# Designing a nanobody against a DUF2442 protein

The target is a DUF2442 domain-containing protein from Gammaproteobacteria incertae sedis, and the sequence shown may be just one domain of it. Its binding site combines a helical face with neighboring strands and loops.

Target sequence: MKLQSFQNTGFRFSLLFADGKNIMTDLQPLIGAHISEEDLASVRIDPDWGCLEFRDGAVDIEPATLYRYAANHRANHYDSQAA

Starting nanobody (VHH): QVQLVESGGGPVEAGGSLRLSCAASGRTSDRYSMAWFRQAPGKEREFLSVLEPFDDTPSIADSVKGRFTMSRDPAKITVYLQMNGLKPEDTAVYYCAAGSPLRRGDYSDPDYYDDWGQGTQVTVSS

A model of the two together, with the target as the first chain:
């Protein structure tokens, strides 16, 4: 599984995976003990491995781990009510 | 930092079965790489099995495949090692370990894991 792109507001992420799924999730339960809000300014996809990385690579999330987490922790407060 | 407590070890006759438990410190275990290792006297720590974060399908070392399996309880607090067909060479201290989901690594390498239980002794008599 590959992460193609992301957008975030704080710890809330919109994640686009190679299978075409766009999953919204709150990453704070997963990374909040290791990442401050300031650290989020440097979040990026590692061009070599495709990991979502923070703190200049000190914290990495592999795409498969991210996909399994996001699929089970969808953040969908308003879209489920509007749809 | 998660505190891990193993239990369920003890003496068992060859051919018997034993189920080891590892309780995490009140947090769900599914967010960690949870692994079982063992160490016999005079030997290096041997990888047995791992459950990857958010995955309930274990990877089992070839040396114990078909005899050992790993699972987690529905509440995601406890992981288990089910050991069947036990042999005297399975005599060892069995360790539970937890690794961060936030780091790539070799799950068979003890250095990957940040937190370890104190171990539970399994002794298989003939």
């Amino acid at each position: 599984m590959k992460l193609q792109s992301f957008q975030n507001t704080g710890f809330r992420f919109s994640l686009l995976f190679a299978d075409g799924k766009n999953i919204m999730t709150d990453l704070q339960p997963l990374i909040g003990a290791h990442i401050s809000e300031e650290d989020l300014a440097s979040v990026r996809i590692d061009p070599d491995w495709g990991c979502l990385e923070f703190r200049d690579g000190a914290v990495d999330i592999e795409p498969a781990t991210l996909y399994r987490y996001a699929a089970n922790h969808r953040a969908n407060h308003y879209d489920s009510q509007a749809a | 930092q998660v505190q891990l407590v193993e239990s369920g070890g003890g003496p068992v006759e060859a051919g018997g079965s034993l189920r080891l438990s590892c309780a995490a410190s009140g947090r769900t275990s599914d967010r960690y790489s949870m692994a079982w290792f063992r160490q016999a006297p005079g030997k290096e720590r041997e990888f047995l099995s791992v459950l990857e974060p958010f995955d309930d399908t274990p990877s089992i070392a070839d040396s114990v495949k078909g005899r050992f399996t790993m699972s987690r309880d529905p509440a995601k607090i406890t992981v288990y090692l089910q050991m069947n067909g036990l042999k005297p060479e399975d005599t060892a201290v069995y360790y539970c370990a937890a690794g961060s989901p936030l780091r790539r690594g070799d799950y068979s390498d003890p250095d990957y894991y940040d937190d370890w239980g104190q171990g539970t002794q399994v002794t298989v008599s003939s």

Every structure and outcome here is computed, and none comes from a binding experiment. Residues are numbered sequentially along each chain, without an antibody numbering scheme. Each candidate carries one mutation in the binder and is compared with the best design so far, initially the starting nanobody.

## Where the binder's loops meet the target

What happens with R104L? The binder's Arg104, in CDR3, lies against the target's Trp49, Cys51 and Glu62 and forms a salt bridge with its Asp60. The result is a large predicted loss, and the candidate cannot be placed reliably on the target. Leucine is shorter and uncharged, so it probably suits this partly acidic patch poorly.

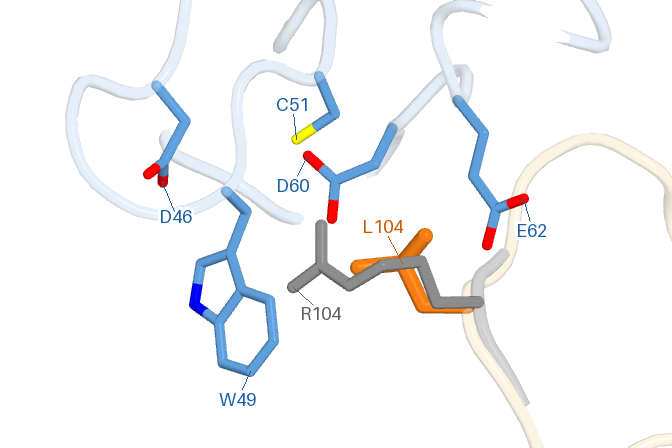
R104L is shown with target Trp49, Cys51, Asp60 and Glu62, with the old side chain in gray, the new one in orange and target residues in blue. Each close-up shows one of several predicted models, with close polar atoms joined by dashes; a bond that most other predictions lack is treated as absent in the text.

How does E52Y fare, given that Glu52 in CDR2 makes a salt bridge with the target's Arg68? It brings a large predicted loss, with no dependable binding position. Tyrosine can lie against an arginine, but it lacks the negative charge that likely matters here.

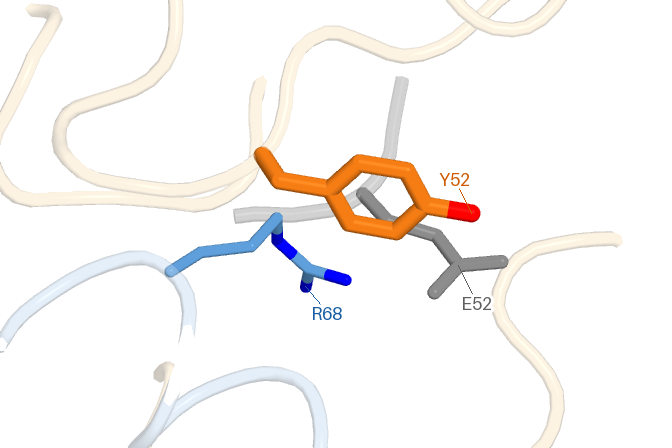
E52Y is shown with target Arg68.

What does R31L do in CDR1, where Arg31 hydrogen-bonds to the backbone of the target's Pro29? A predicted loss follows, and the arrangement of the complex is uncertain. Leucine's side chain cannot donate that hydrogen bond and apparently offers too little in exchange.

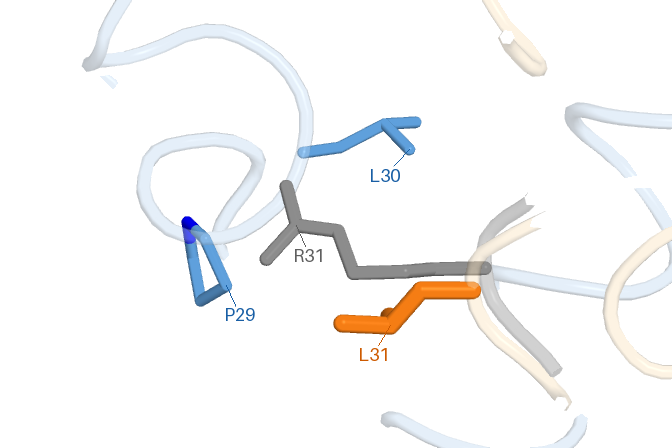
R31L is shown with target Pro29 and Leu30.

What about P53I? Pro53 in CDR2 rests on the target's Thr65, and its backbone hydrogen-bonds to the target's Arg68. The predicted loss is large, and no clear binding mode emerges. Proline restricts the backbone, so it may hold the loop in the shape these contacts need.

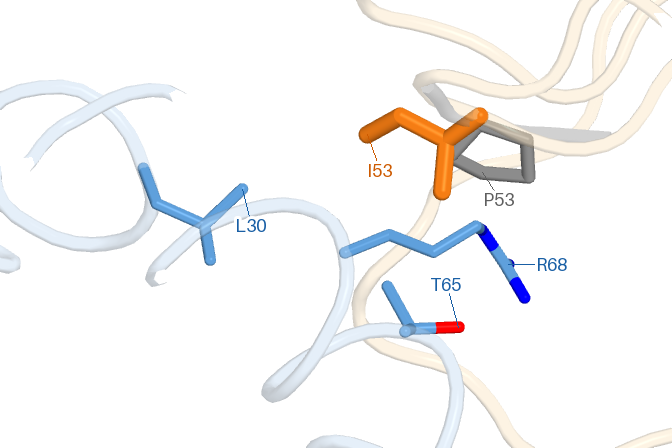
P53I is shown with target Leu30, Thr65 and Arg68.

How does F54Q affect CDR2, where Phe54 nestles among the target's Leu30, Thr65, Arg68, Tyr69 and His73? It causes a large predicted loss and leaves the binder's placement in doubt. A flexible, polar glutamine is probably a poor substitute for a broad hydrophobic ring between helices. None of these mutations is carried forward.

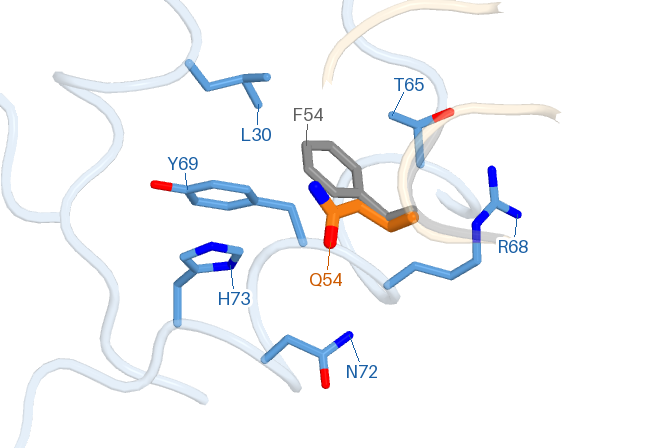
F54Q, laid onto the earlier design's pose, is shown with target Leu30, Thr65, Arg68, Tyr69 and His73.

## Along CDR2

What comes of T57N, when Thr57 in CDR2 has no steady contact with the target? The answer is a large predicted gain, and this candidate becomes the best design so far. Asn57 makes no lasting contact either, but a backbone-to-backbone hydrogen bond appears between the binder's Arg103 and the target's Asp60. The effect may be indirect, perhaps through loop shape, though the contacts do not establish how. Later candidates all carry Asn57.

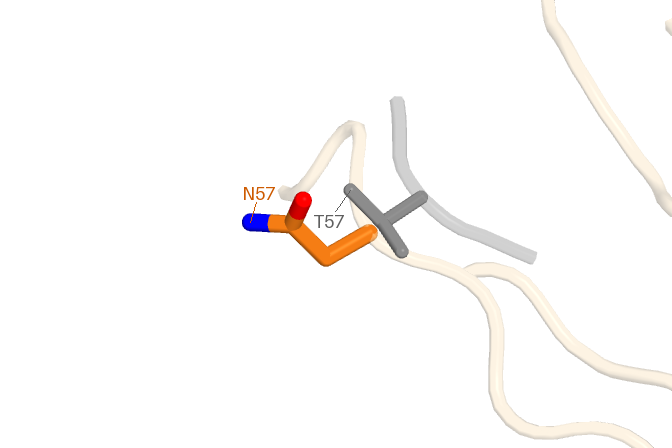
T57N is shown, with no target residue close enough to be drawn.

What does F54L do to this design, whose Phe54 contacts the target's Leu30, Thr65, Arg68 and Tyr69? It gives a large predicted loss, without a trustworthy model of the complex. Leucine is hydrophobic too, which suggests that the ring's size and flatness count.

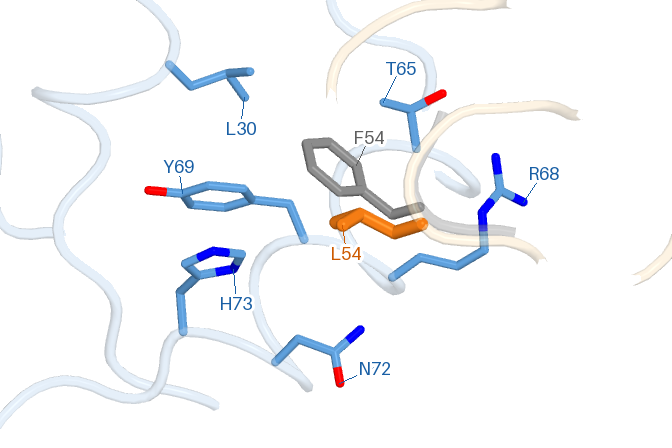
F54L, laid onto the earlier design's pose, is shown with target Leu30, Thr65, Arg68, Tyr69 and His73.

And D55Y, which replaces a CDR2 aspartate lying against the target's Arg68? A large predicted loss results, and the binder finds no well-defined position. Although Asp55 forms no salt bridge in the model, a small acidic side chain probably suits the nearby positive charge better than a bulky ring.

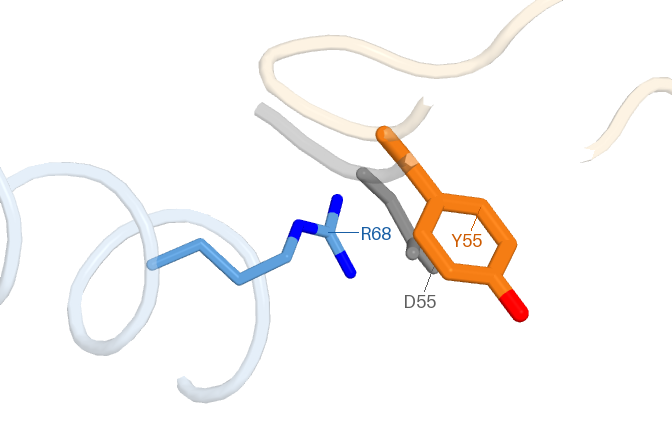
D55Y is shown with target Arg68.

## CDR3 and the adjoining helical face

What is the effect of R104K? In the best design so far, the binder's Arg104 lies along the target's Trp49, Cys51 and Glu62, without the earlier salt bridge. Lysine produces a large predicted loss and an unreliable placement. It keeps the positive charge, so the feature missing from both lysine and leucine may be arginine's flat guanidinium group, which can stack against tryptophan.

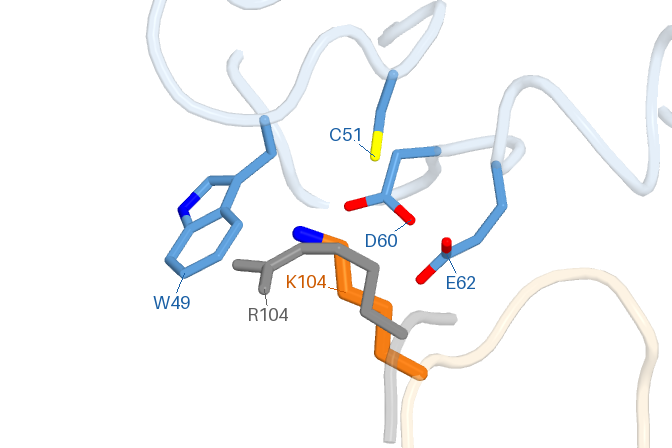
R104K is shown with target Trp49, Cys51, Asp60 and Glu62.

How does P101H turn out, given that Pro101 in CDR3 only grazes the target's Leu30, Asp60, Ile61 and Thr65? The predicted loss is large, and the new contacts cannot be read with confidence. Proline may matter mainly for shaping CDR3, whose next residues hydrogen-bond to the backbone of the target's Asp60.

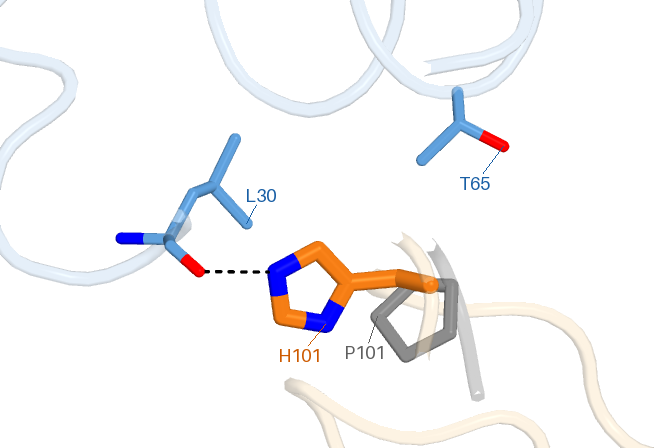
P101H is shown with target Leu30 and Thr65.

What does F54Q do with Asn57 present and the binder's Phe54 against the target's Leu30, Thr65, Arg68 and Tyr69? Again there is a large predicted loss, with no settled binding mode. The need for the ring seems to persist in this background.

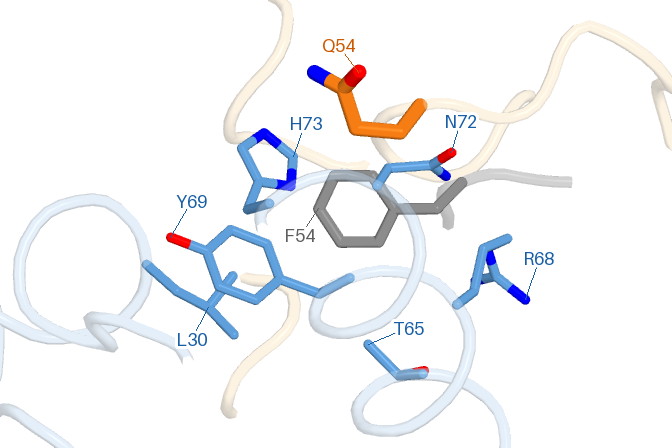
F54Q is shown with target Leu30, Thr65, Arg68, Tyr69 and His73.

What about P101R, which puts a long cationic side chain where the binder's proline skims the target's Leu30, Asp60, Ile61 and Thr65? This is a large predicted loss, and the docking is uncertain. Any attraction to the target's Asp60 apparently fails to offset the added bulk or the loss of proline's rigidity.

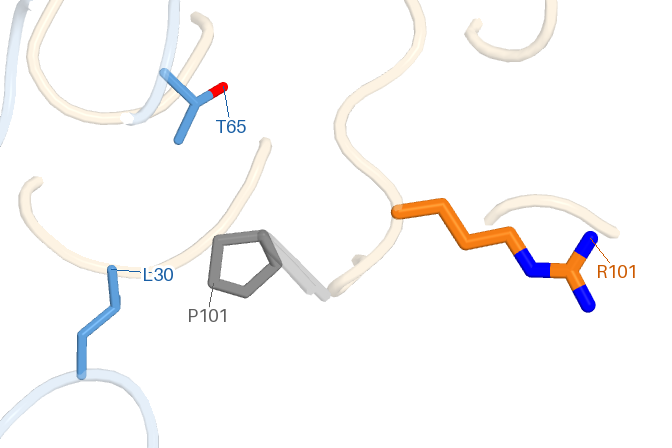
P101R, laid onto the earlier design's pose, is shown with target Leu30 and Thr65.

How does P101L fare in place of the same lightly touching proline? It too gives a large predicted loss and no credible placement. Leucine should be chemically compatible with the target's Leu30 and Ile61, so shape looks like a better explanation than polarity.

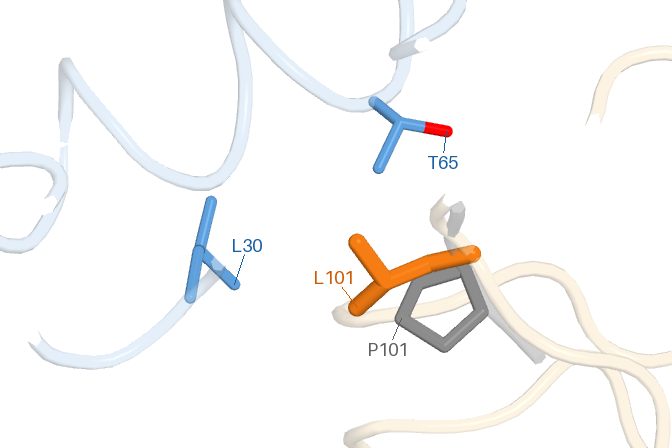
P101L is shown with target Leu30 and Thr65.

What follows from Y107D, further along CDR3, where Tyr107 just brushes the target's Glu62? The outcome is a predicted loss. Asp107 has no steady contact with the target. Its negative charge may be unwelcome near that glutamate, or the tyrosine may help support the loop. The design with T57N alone remains the best so far.

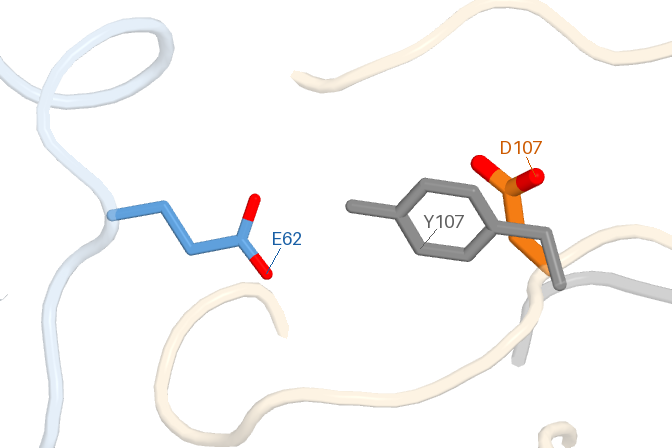
Y107D is shown with target Glu62.

## Around the target's Leu30 and Tyr69

What does R31L do now that the binder's Arg31 makes only glancing contact with the target's Pro29 and Leu30? This time the predicted loss is large, and the complex is again poorly defined. Arg31 has no hydrogen bond to lose here, so that bond cannot be the whole explanation. Leucine may simply have the wrong reach or shape.

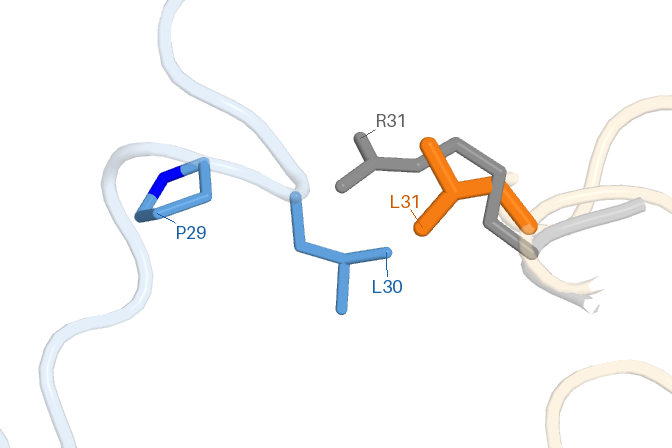
R31L is shown with target Pro29 and Leu30.

And R31F, which replaces that same arginine at the edge of the target's Pro29 and Leu30? It yields a predicted gain and becomes the best design so far. Phe31 settles against the target's Leu30 and Tyr69, while the binder's Arg27 gains a hydrogen bond to the backbone of the target's Pro29. Given the results with leucine, the benefit probably comes from an aromatic ring reaching Tyr69 rather than from hydrophobicity alone. Phe31 is carried forward with Asn57.

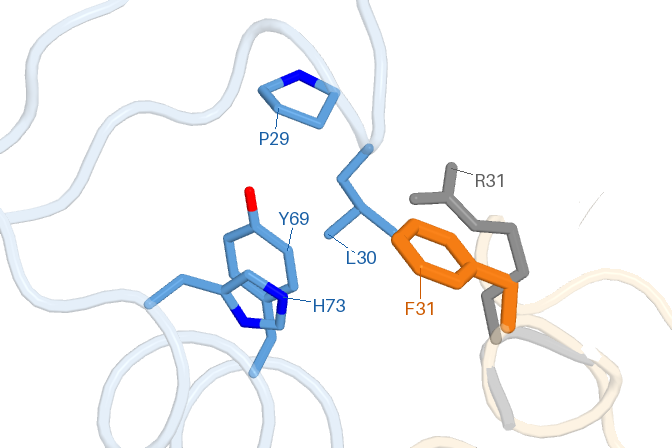
R31F is shown with target Pro29, Leu30, Tyr69 and His73.

How does F54N change this design, in which the binder's Phe54 touches the target's Leu30, Thr65, Arg68, Tyr69 and His73? A large predicted loss comes with an indeterminate binding position. Asparagine is small and polar, and likely leaves much of this surface uncovered.

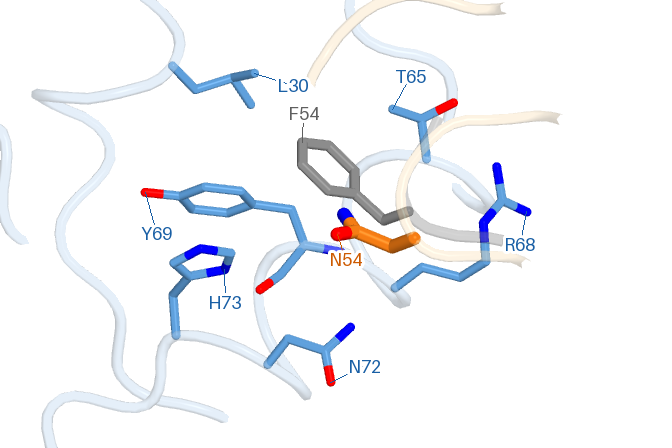
F54N, laid onto the earlier design's pose, is shown with target Leu30, Thr65, Arg68, Tyr69 and His73.

What happens with P101I, now that the binder's Pro101 sits firmly against the target's Leu30? The predicted loss is large. Ile101 still contacts Leu30, so the contacts do not explain the result. As with the other replacements here, proline's compact ring and constrained backbone may be what is missed.

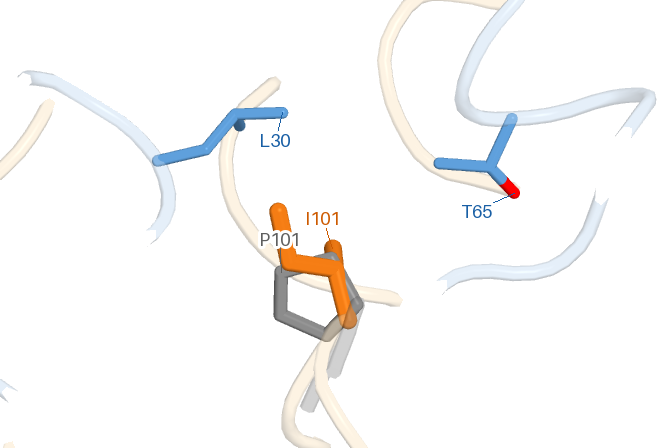
P101I is shown with target Leu30 and Thr65.

What does F54L do alongside Phe31, when the binder's Phe54 spans the target's Leu30, Thr65, Arg68, Tyr69 and His73? It brings a large predicted loss. Leu54 keeps contact with Arg68 and Tyr69 but loses Leu30, Thr65 and His73. This supports the inference that the full ring is needed to bridge the helices.

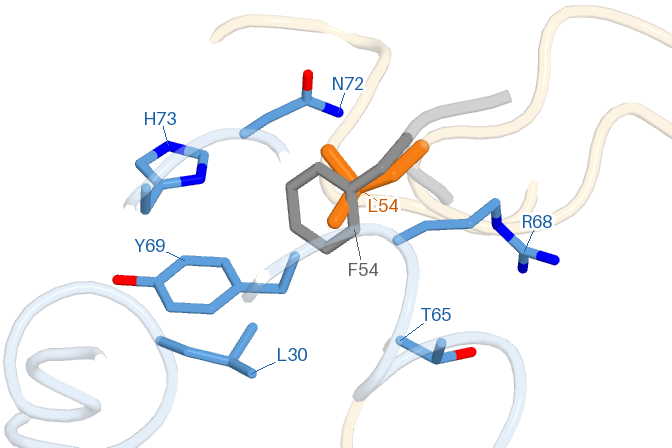
F54L is shown with target Leu30, Thr65, Arg68, Tyr69 and His73.

## What this target wants from a binder

The best design overall combines T57N and R31F. It shows a large predicted gain over the starting nanobody, and its modelled interface is moderately confident.

Final sequence: QVQLVESGGGPVEAGGSLRLSCAASGRTSDFYSMAWFRQAPGKEREFLSVLEPFDDNPSIADSVKGRFTMSRDPAKITVYLQMNGLKPEDTAVYYCAAGSPLRRGDYSDPDYYDDWGQGTQVTVSS

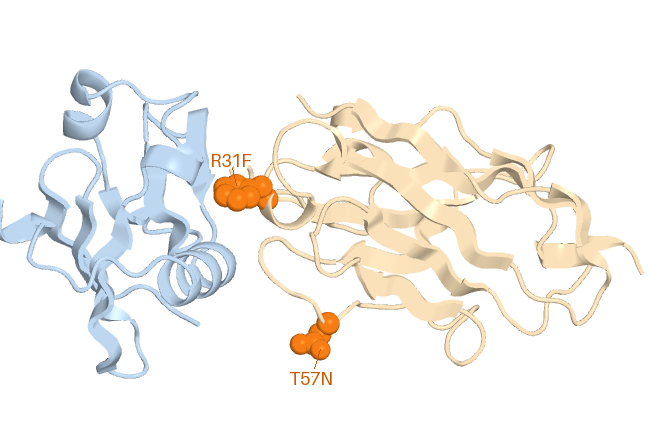
The whole final complex is shown with the target in pale blue, the binder in pale orange and the side chains changed by R31F and T57N as orange spheres.

On the helical face, the predictions favor aromatic rings at binder positions 31 and 54, both against the target's Leu30 and Tyr69. They favor acidic Glu52 and Asp55 beside the target's Arg68, with Pro53 between them resting on its Thr65. Asn57 is preferred to threonine despite making no steady contact.

In CDR3, the predictions favor Pro101 beside the target's Leu30, arginine at 104 against its Trp49, Cys51 and Glu62, and tyrosine over aspartate at 107. The binder's Leu102 contacts the target's Leu30, His34, Val59 and Ile61, and the backbones of Leu102 and Arg103 hydrogen-bond to the target's Asp60. Neither position is mutated here, nor is the binder's Arg27, so their side-chain preferences remain untested.

The predictions argue against replacing the prolines at 53 and 101, putting tyrosine at 52 or 55, or using leucine at 31. Similar chemistry is not enough at the central positions: leucine for Phe54 and lysine for Arg104 bring large predicted losses, as do amides at 54 and leucine at 104.